# Mutating a nanobody against a Ligilactobacillus salivarius glycosyltransferase

The target is a glycosyltransferase family A protein from Ligilactobacillus salivarius, possibly a single domain of it.

Target sequence: MEGKISVIVLAHGDEKELIRCVDRILNQNYKDYELVVVSTYRNLELEEKANNNDLMTLYVRDVDKLEELRAYALNKADGDRVLFVEPNDFLIDE

Starting nanobody sequence: QVQLVESGGGLVQAEGSLRLSCLVSGDIFPRSAMGWYRQAPGKQREFVARIWGDGSIRYADSVRGRFTISKDNSKKTLYLQMGSLQPEDTAVYYCRLTKGGEYWGQGTQVTVSS

Predicted starting complex, target first:
Amino acid sequence: MEGKISVIVLAHGDEKELIRCVDRILNQNYKDYELVVVSTYRNLELEEKANNNDLMTLYVRDVDKLEELRAYALNKADGDRVLFVEPNDFLIDE
Amino acid sequence: QVQLVESGGGLVQAEGSLRLSCLVSGDIFPRSAMGWYRQAPGKQREFVARIWGDGSIRYADSVRGRFTISKDNSKKTLYLQMGSLQPEDTAVYYCRLTKGGEYWGQGTQVTVSS
Repeated sequence: MEGKISVIVLAHGDEKELIRCVDRILNQNYKDYELVVVSTYRNLELEEKANNNDLMTLYVRDVDKLEELRAYALNKADGDRVLFVEPNDFLIDE
Repeated sequence: QVQLVESGGGLVQAEGSLRLSCLVSGDIFPRSAMGWYRQAPGKQREFVARIWGDGSIRYADSVRGRFTISKDNSKKTLYLQMGSLQPEDTAVYYCRLTKGGEYWGQGTQVTVSS
């Protein structure tokens, strides 16, 4: 196995865009990844998604700076490679 | 809720061996990563070994060839077999698992004397 990919989503914007981004990632046909979501706020829908999907782990980190959020997410990622996805971005393939 | 309890730590001479166990209460997702981390005094917690639900394994470079991670799903137990131990392996060893969020055990002390 070449390695695992950590898809990282940093939640610092619109809730609806974040949820849509998470759903599209979780619906990908390629399943050999983990999804790491780091949010600056608690979100019950995200918590439910993480609890019901073994690919997703949710962290809540109340910080002001994006650089700190990125560093936190990198420290938590378990994969061999990382891919940051903005809430408005999507992976090319499903 | 998921709880993790580590055991098996202790004092051992250099070149010795120890086997750590991590008992997991609750459900384990098939694709969830489980792993071992360690923290020496005055240092940041560092990755040691990881096993995914599909059996894929990764080791930190510093332990490759000396440590073996495994799990027994029927006993809900994660293991770390540590061989050829050196003083720099002295640390508190933590079990980690993700299920919705991140879970850590309380840690077990491993001390390697010369």

The site spans target strands (Lys4, Glu34, Met56 to Tyr59), helices (Glu47, Ala50, Asn51, Lys76) and loops (including Asp54 and Asp78 to Asp80). Numbering is sequential along each chain rather than by an antibody scheme, and both chains start with an Asp54.

All structures and binding outcomes here are computed, not measured. Each round mutates the parent sequence, meaning the best design so far, and is compared with it.

## Round 1: Trp52Lys and Glu102Tyr

Problem: Are Trp52Lys and Glu102Tyr predicted to disrupt association with the target?

Solution: Yes, severely. In the parent sequence, CDR2 Trp52 rests against target Lys4 and Asp78, while CDR3 Glu102 lies against target Tyr59 and forms a salt bridge with Lys76. The variant has no reliable pose. Losing either the broad ring or the charge pair could be responsible. Both mutations are discarded.

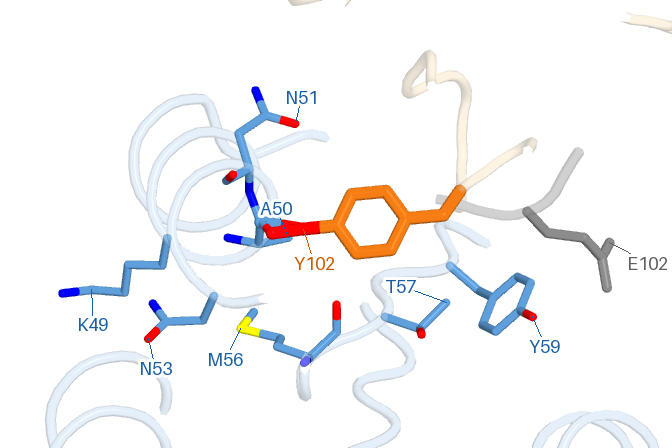
Glu102Tyr near target Thr57 and Tyr59, with the old side chain gray, the new one orange and target residues blue. The close-ups each come from a single predicted structure, whose polar contacts are dashed; the text counts only contacts that most of the models share.

## Round 2: Arg58Lys

Problem: Does Arg58Lys confer improved recognition of the target?

Solution: No, predicted recognition worsens. CDR2 Arg58 pairs with target Asp80 and hydrogen-bonds to the backbone of target Glu2. Lysine keeps the charge but is shorter and offers fewer hydrogen bonds, which may matter in this parent sequence. The variant's placement is uncertain, and Arg58 stays.

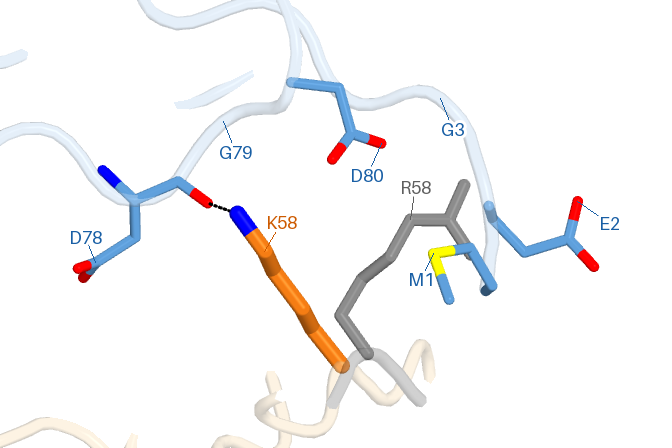
Arg58Lys beside target Glu2 and Asp80.

## Round 3: Pro30Asn and Arg96Pro

Problem: What is the binding outcome of Pro30Asn with Arg96Pro?

Solution: A large predicted reduction. CDR1 Pro30 only grazes target Asp54, but CDR3 Arg96 hydrogen-bonds to target Tyr59 and pairs with Asp78. Proline can do neither, making it the likelier cause, though the pair is not separated. No dependable pose emerges, and neither mutation is kept.

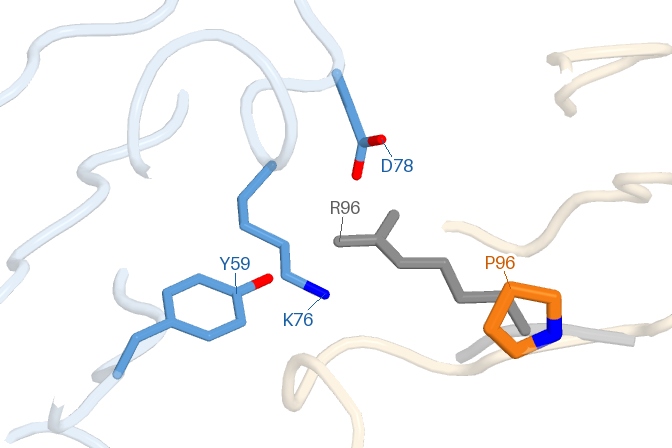
Arg96Pro, laid onto the parent sequence's pose, near target Tyr59, Lys76 and Asp78.

## Round 4: Arg50Pro and Arg96Phe

Problem: Summarise the binding consequence of Arg50Pro with Arg96Phe.

Solution: Greatly reduced predicted binding. CDR2 Arg50 and CDR3 Arg96 both form salt bridges with target Asp78, and Arg50 also hydrogen-bonds to its backbone. Two nonpolar replacements presumably leave that acid without its charged partners. The complex cannot be modelled with confidence, and both arginines remain.

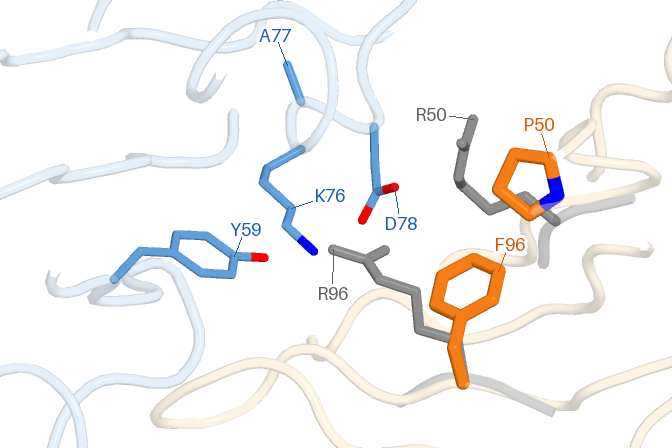
Arg50Pro and Arg96Phe, laid onto the parent sequence's pose, near target Tyr59 and Asp78.

## Round 5: Gly53Ile, Arg58Lys and Gly101Phe

Problem: Describe the change in predicted affinity from Gly53Ile, Arg58Lys and Gly101Phe.

Solution: Predicted affinity rises. CDR3 Gly101 merely brushes target Thr57 and Leu58, whereas Phe101 nestles against Glu47, Ala50, Asn51 and Leu58. CDR2 position 53 goes from no steady contact to lightly touching target Asp54. Binder Lys58 keeps the Asp80 salt bridge but loses the Glu2 hydrogen bond.

Binder Arg31 also gains a salt bridge with target Asp54, and binder Gly100 adds a backbone hydrogen bond with target Met56. The new ring is a plausible source of the gain, but its share is not isolated. All three mutations enter the parent sequence, including the lysine that fared worse alone.

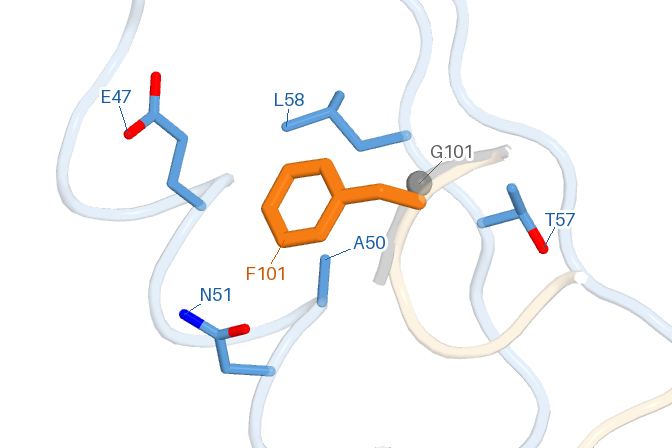
Gly101Phe among target Glu47, Ala50, Asn51 and Leu58.

## Round 6: Phe101Asn

Problem: Would you expect Phe101Asn to loosen the binder's hold?

Solution: Yes, the predicted hold loosens sharply, and no clear pose remains. Binder Phe101 covers a patch that includes target Ala50 and Leu58. A small polar amide probably suits these nonpolar side chains poorly. Phe101 stays.

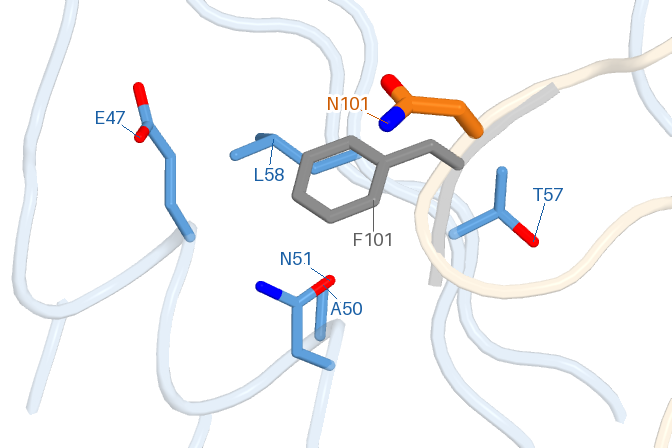
Phe101Asn near target Glu47, Ala50 and Leu58.

## Round 7: Ile28Val and Trp52Phe

Problem: Are Ile28Val and Trp52Phe predicted to disrupt association?

Solution: Yes, strongly. CDR1 Ile28 makes no lasting target contact, while binder Trp52 spans target Lys4, Glu34 and Asp78. Phenylalanine is smaller and lacks the indole NH, though an effect of valine on loop shape cannot be excluded. The pose becomes unreliable, and both mutations are dropped.

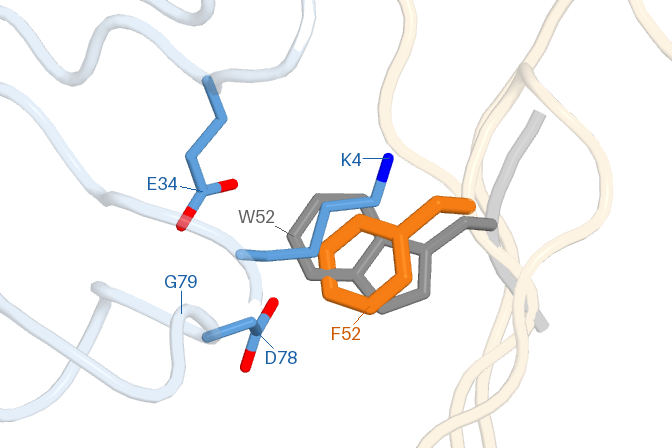
Trp52Phe near target Lys4, Glu34 and Asp78.

## Round 8: Ser56Phe, Thr98Ser and Gly100Asp

Problem: Do Ser56Phe, Thr98Ser and Gly100Asp improve recognition?

Solution: No, predicted recognition is far worse, with no trustworthy pose. CDR2 Ser56 skims target Lys4, CDR3 Thr98 leans on target Thr57, and CDR3 Gly100 bonds backbone to backbone with target Met56 and Leu58. Aspartate might crowd that close pairing, and serine removes a methyl group, but the effects cannot be separated. None is kept.

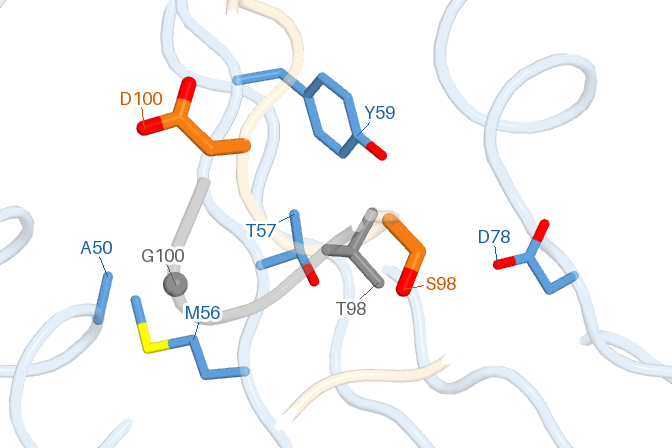
Thr98Ser and Gly100Asp, laid onto the parent sequence's pose, near target Met56 and Thr57.

## Round 9: Arg50Thr

Problem: What is the binding outcome of Arg50Thr?

Solution: A large predicted reduction. Binder Arg50 engages both the side chain and the backbone of target Asp78. Threonine, short and neutral, is unlikely to replace either bond, and the variant has no convincing pose. This single mutation singles out Arg50 as important, and it stays.

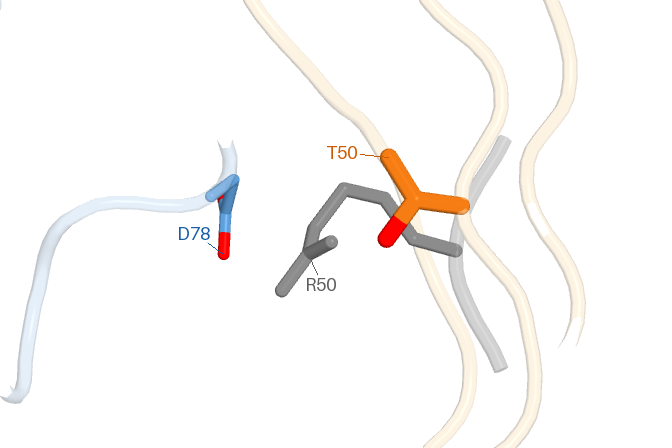
Arg50Thr beside target Asp78.

## Round 10: Arg31Lys and Glu102Asp

Problem: Summarise the binding consequence of Arg31Lys with Glu102Asp.

Solution: Much weaker predicted binding. CDR1 Arg31 pairs with target Asp54, and binder Glu102 pairs with target Lys76 while resting on Tyr59. Both charges survive, so geometry may be at issue: aspartate, for instance, may fall short of Lys76. With no reliable pose, the cause stays open. Both are discarded.

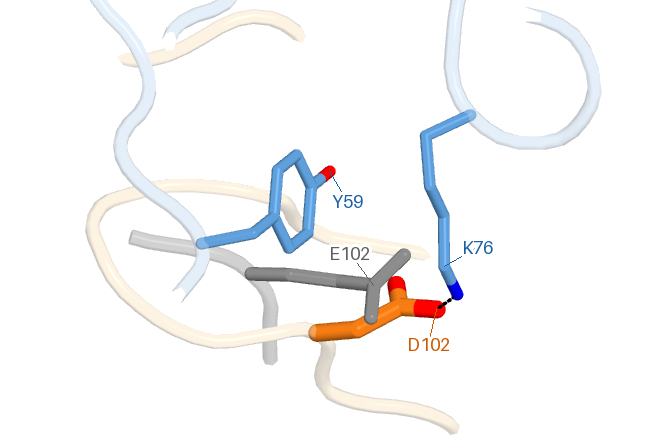
Glu102Asp near target Tyr59 and Lys76.

## Round 11: Asp54Gln

Problem: Describe the change in predicted affinity from the binder mutation Asp54Gln.

Solution: Predicted affinity falls. CDR2 Asp54 forms a salt bridge with target Lys4, despite sitting near the like-charged target Asp32. Glutamine only brushes target Lys31, Asp32, Tyr33 and Leu55. The salt bridge seems to be worth more than relief from repulsion, so the aspartate stays.

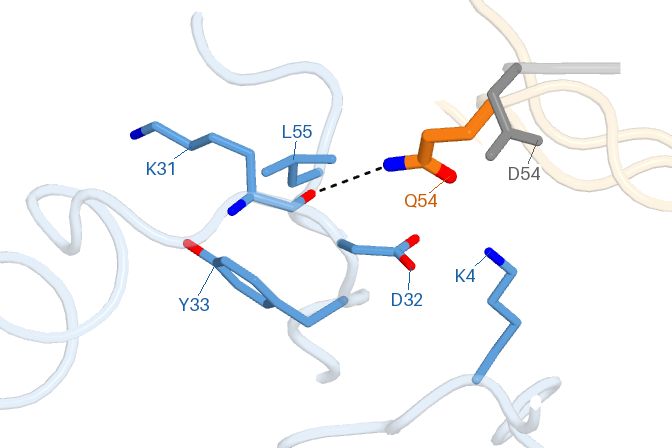
Binder Asp54Gln near target Lys4, Lys31 and Asp32.

## Round 12: Arg31Tyr, Lys58Arg and Phe101Tyr

Problem: Would you expect Arg31Tyr, Lys58Arg and Phe101Tyr to loosen the hold?

Solution: Yes, the modelled hold loosens greatly. Binder Tyr31 loses contact with target Asp54, while binder Arg58 preserves the Asp80 salt bridge. Binder Tyr101 retains target Glu47 but leaves Ala50, Asn51 and Leu58, perhaps because its hydroxyl fits poorly there. Either tyrosine could contribute, and all three mutations are dropped.

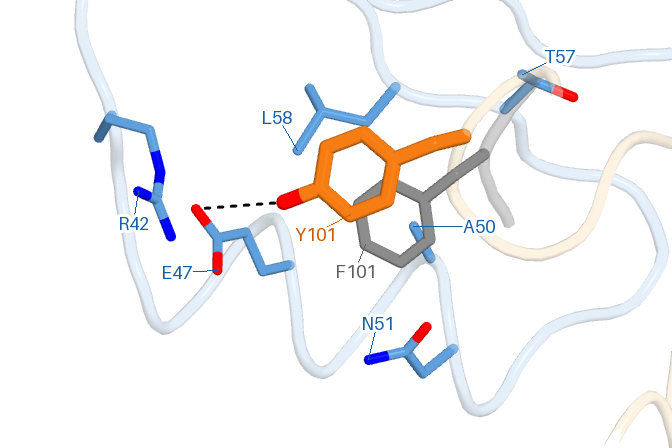
Phe101Tyr near target Glu47, Ala50 and Leu58.

## Round 13: Trp52Phe, Asp54Gly and Thr98Ala

Problem: Are Trp52Phe, Asp54Gly and Thr98Ala predicted to disrupt association?

Solution: Yes, severely. Together they shrink the ring lying on target Lys4, Glu34 and Asp78, remove the acid paired with Lys4, and trim the side chain against target Thr57. Any of these could explain why no firm pose is found. The parent sequence stands.

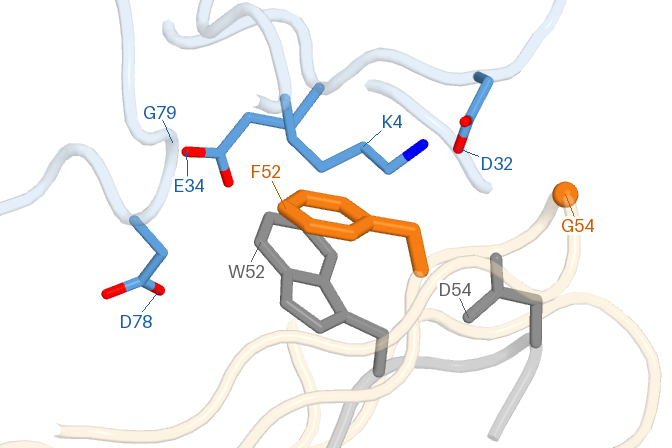
Binder Trp52Phe and Asp54Gly near target Lys4, Glu34 and Asp78.

## Round 14: Arg96Gly

Problem: Does Arg96Gly confer improved recognition?

Solution: No, predicted recognition worsens greatly, and the pose is uncertain. Glycine removes the side chain linking target Tyr59 and Asp78 and may also make CDR3 floppier. Losing binder Arg96 is thus costly by itself, consistent with rounds 3 and 4. It stays.

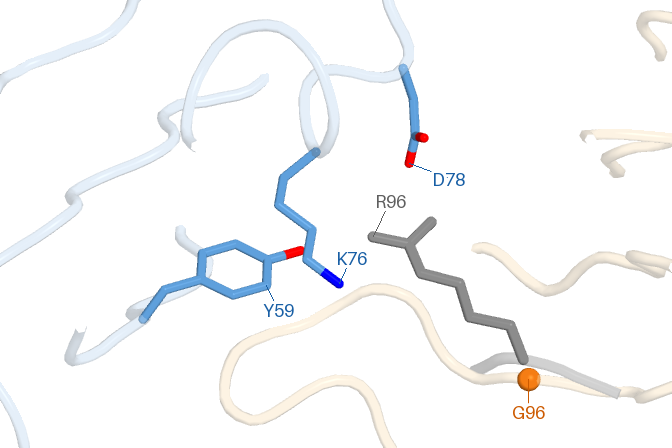
Arg96Gly, laid onto the parent sequence's pose, near target Tyr59, Lys76 and Asp78.

## Round 15: Arg31Asn and Ala33Ser

Problem: What is the binding outcome of Arg31Asn with Ala33Ser?

Solution: A predicted improvement. Binder Asn31 still rests on target Asp54 but gives up the salt bridge, which therefore appears dispensable. CDR1 position 33 has no steady target contact before or after. The contacts do not explain the gain, and both mutations join the parent sequence.

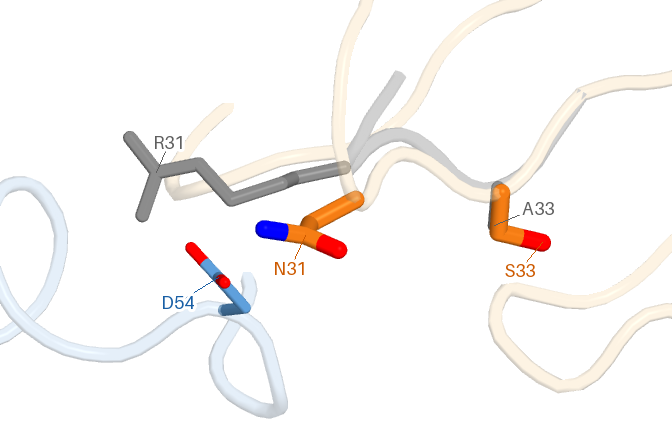
Arg31Asn and Ala33Ser with target Asp54.

## Round 16: Arg96Tyr and Thr98Asn

Problem: Summarise the binding consequence of Arg96Tyr with Thr98Asn.

Solution: Greatly reduced predicted binding. Binder Arg96 now bonds to the backbone of target Lys76 as well as to Tyr59 and Asp78. Tyrosine cannot supply its charge, and asparagine may fit target Thr57 less well than binder Thr98 does. No credible pose results, and neither is kept.

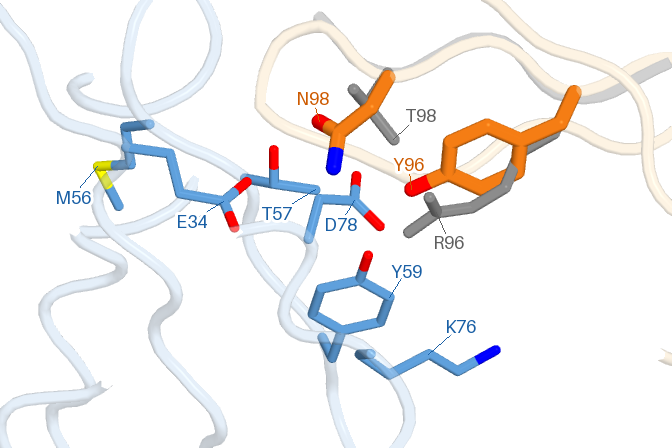
Arg96Tyr and Thr98Asn, laid onto the parent sequence's pose, near target Thr57, Tyr59 and Asp78.

## Round 17: Phe101Lys

Problem: Describe the change in predicted affinity from Phe101Lys.

Solution: Predicted affinity falls. Binder Phe101 sits against target Glu47, Ala50 and Leu58, whereas lysine only grazes Thr57 and Leu58 and forms no salt bridge with Glu47. Binder Gly100 also loses its bond to target Met56. Binder Arg50 and Trp52 gain bonds to target Glu34, and binder Phe47 meets target Asp78, but these apparently cannot offset the lost ring. Phe101 stays.

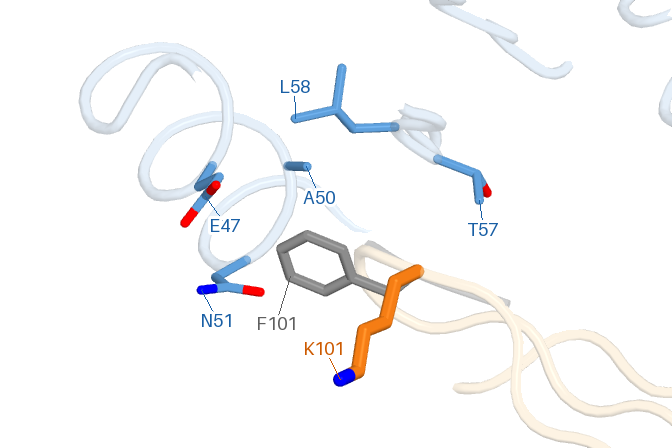
Phe101Lys near target Glu47, Thr57 and Leu58.

## Round 18: Ser56Tyr

Problem: Would you expect Ser56Tyr to loosen the hold?

Solution: No, the predicted hold tightens. Binder Ser56 has no steady contact, but tyrosine reaches target Gly3, Lys4 and Asp80 and hydrogen-bonds to Asp80. A ring tipped with a hydroxyl seems well suited to this polar edge. Binder framework residues Tyr37 and Phe47 also settle against target Asp78, and binder Arg50 gains a salt bridge with target Glu34. The mutation is kept.

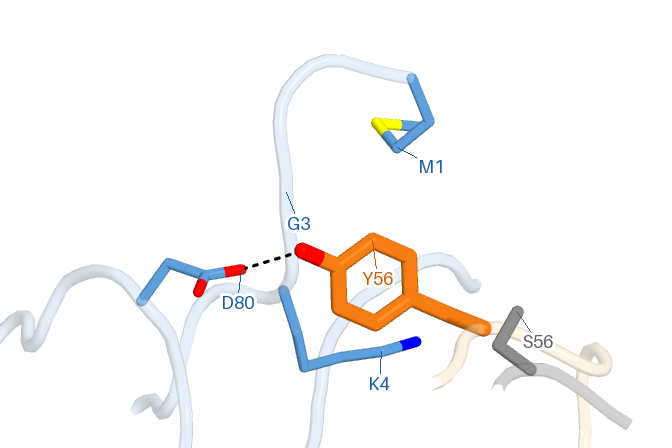
Ser56Tyr beside target Gly3, Lys4 and Asp80.

## The resulting design

The best design carries Arg31Asn, Ala33Ser, Gly53Ile, Ser56Tyr, Arg58Lys and Gly101Phe. Its interface is modelled with confidence, and its predicted binding is far better than the starting nanobody's.

Final sequence: QVQLVESGGGLVQAEGSLRLSCLVSGDIFPNSSMGWYRQAPGKQREFVARIWIDGYIKYADSVRGRFTISKDNSKKTLYLQMGSLQPEDTAVYYCRLTKGFEYWGQGTQVTVSS

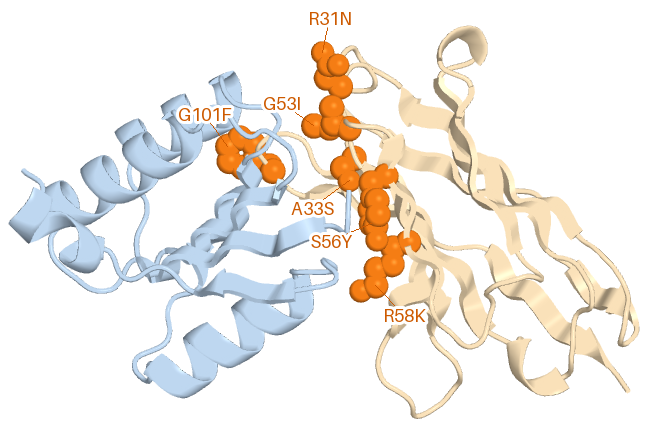
The whole final complex, with the target pale blue, the binder pale orange and side chains that differ from the start as orange spheres.

## What this target wants from a binder

The predictions favor arginines at binder positions 50 and 96 around target Asp78, supported by binder Tyr37 and Phe47. In CDR2, they favor an acid at 54 for target Lys4, and tyrosine at 56 with a positive charge at 58 for target Asp80. In CDR3, they favor phenylalanine at 101 over target Ala50 and Leu58.

Binder Trp52, Thr98, Gly100 and Glu102 also look worth keeping, although they are mutated only in combination. They supply, respectively, a broad ring by target Lys4 and Glu34, packing on Thr57, backbone pairing with Met56 and Leu58, and a salt bridge with Lys76. Binder position 31 appears not to need a charge.

The predictions disfavor removing either arginine, neutralising binder Asp54, or placing a polar or charged side chain at 101. Even conservative swaps deserve caution, since keeping a charge or a ring does not guarantee the same fit.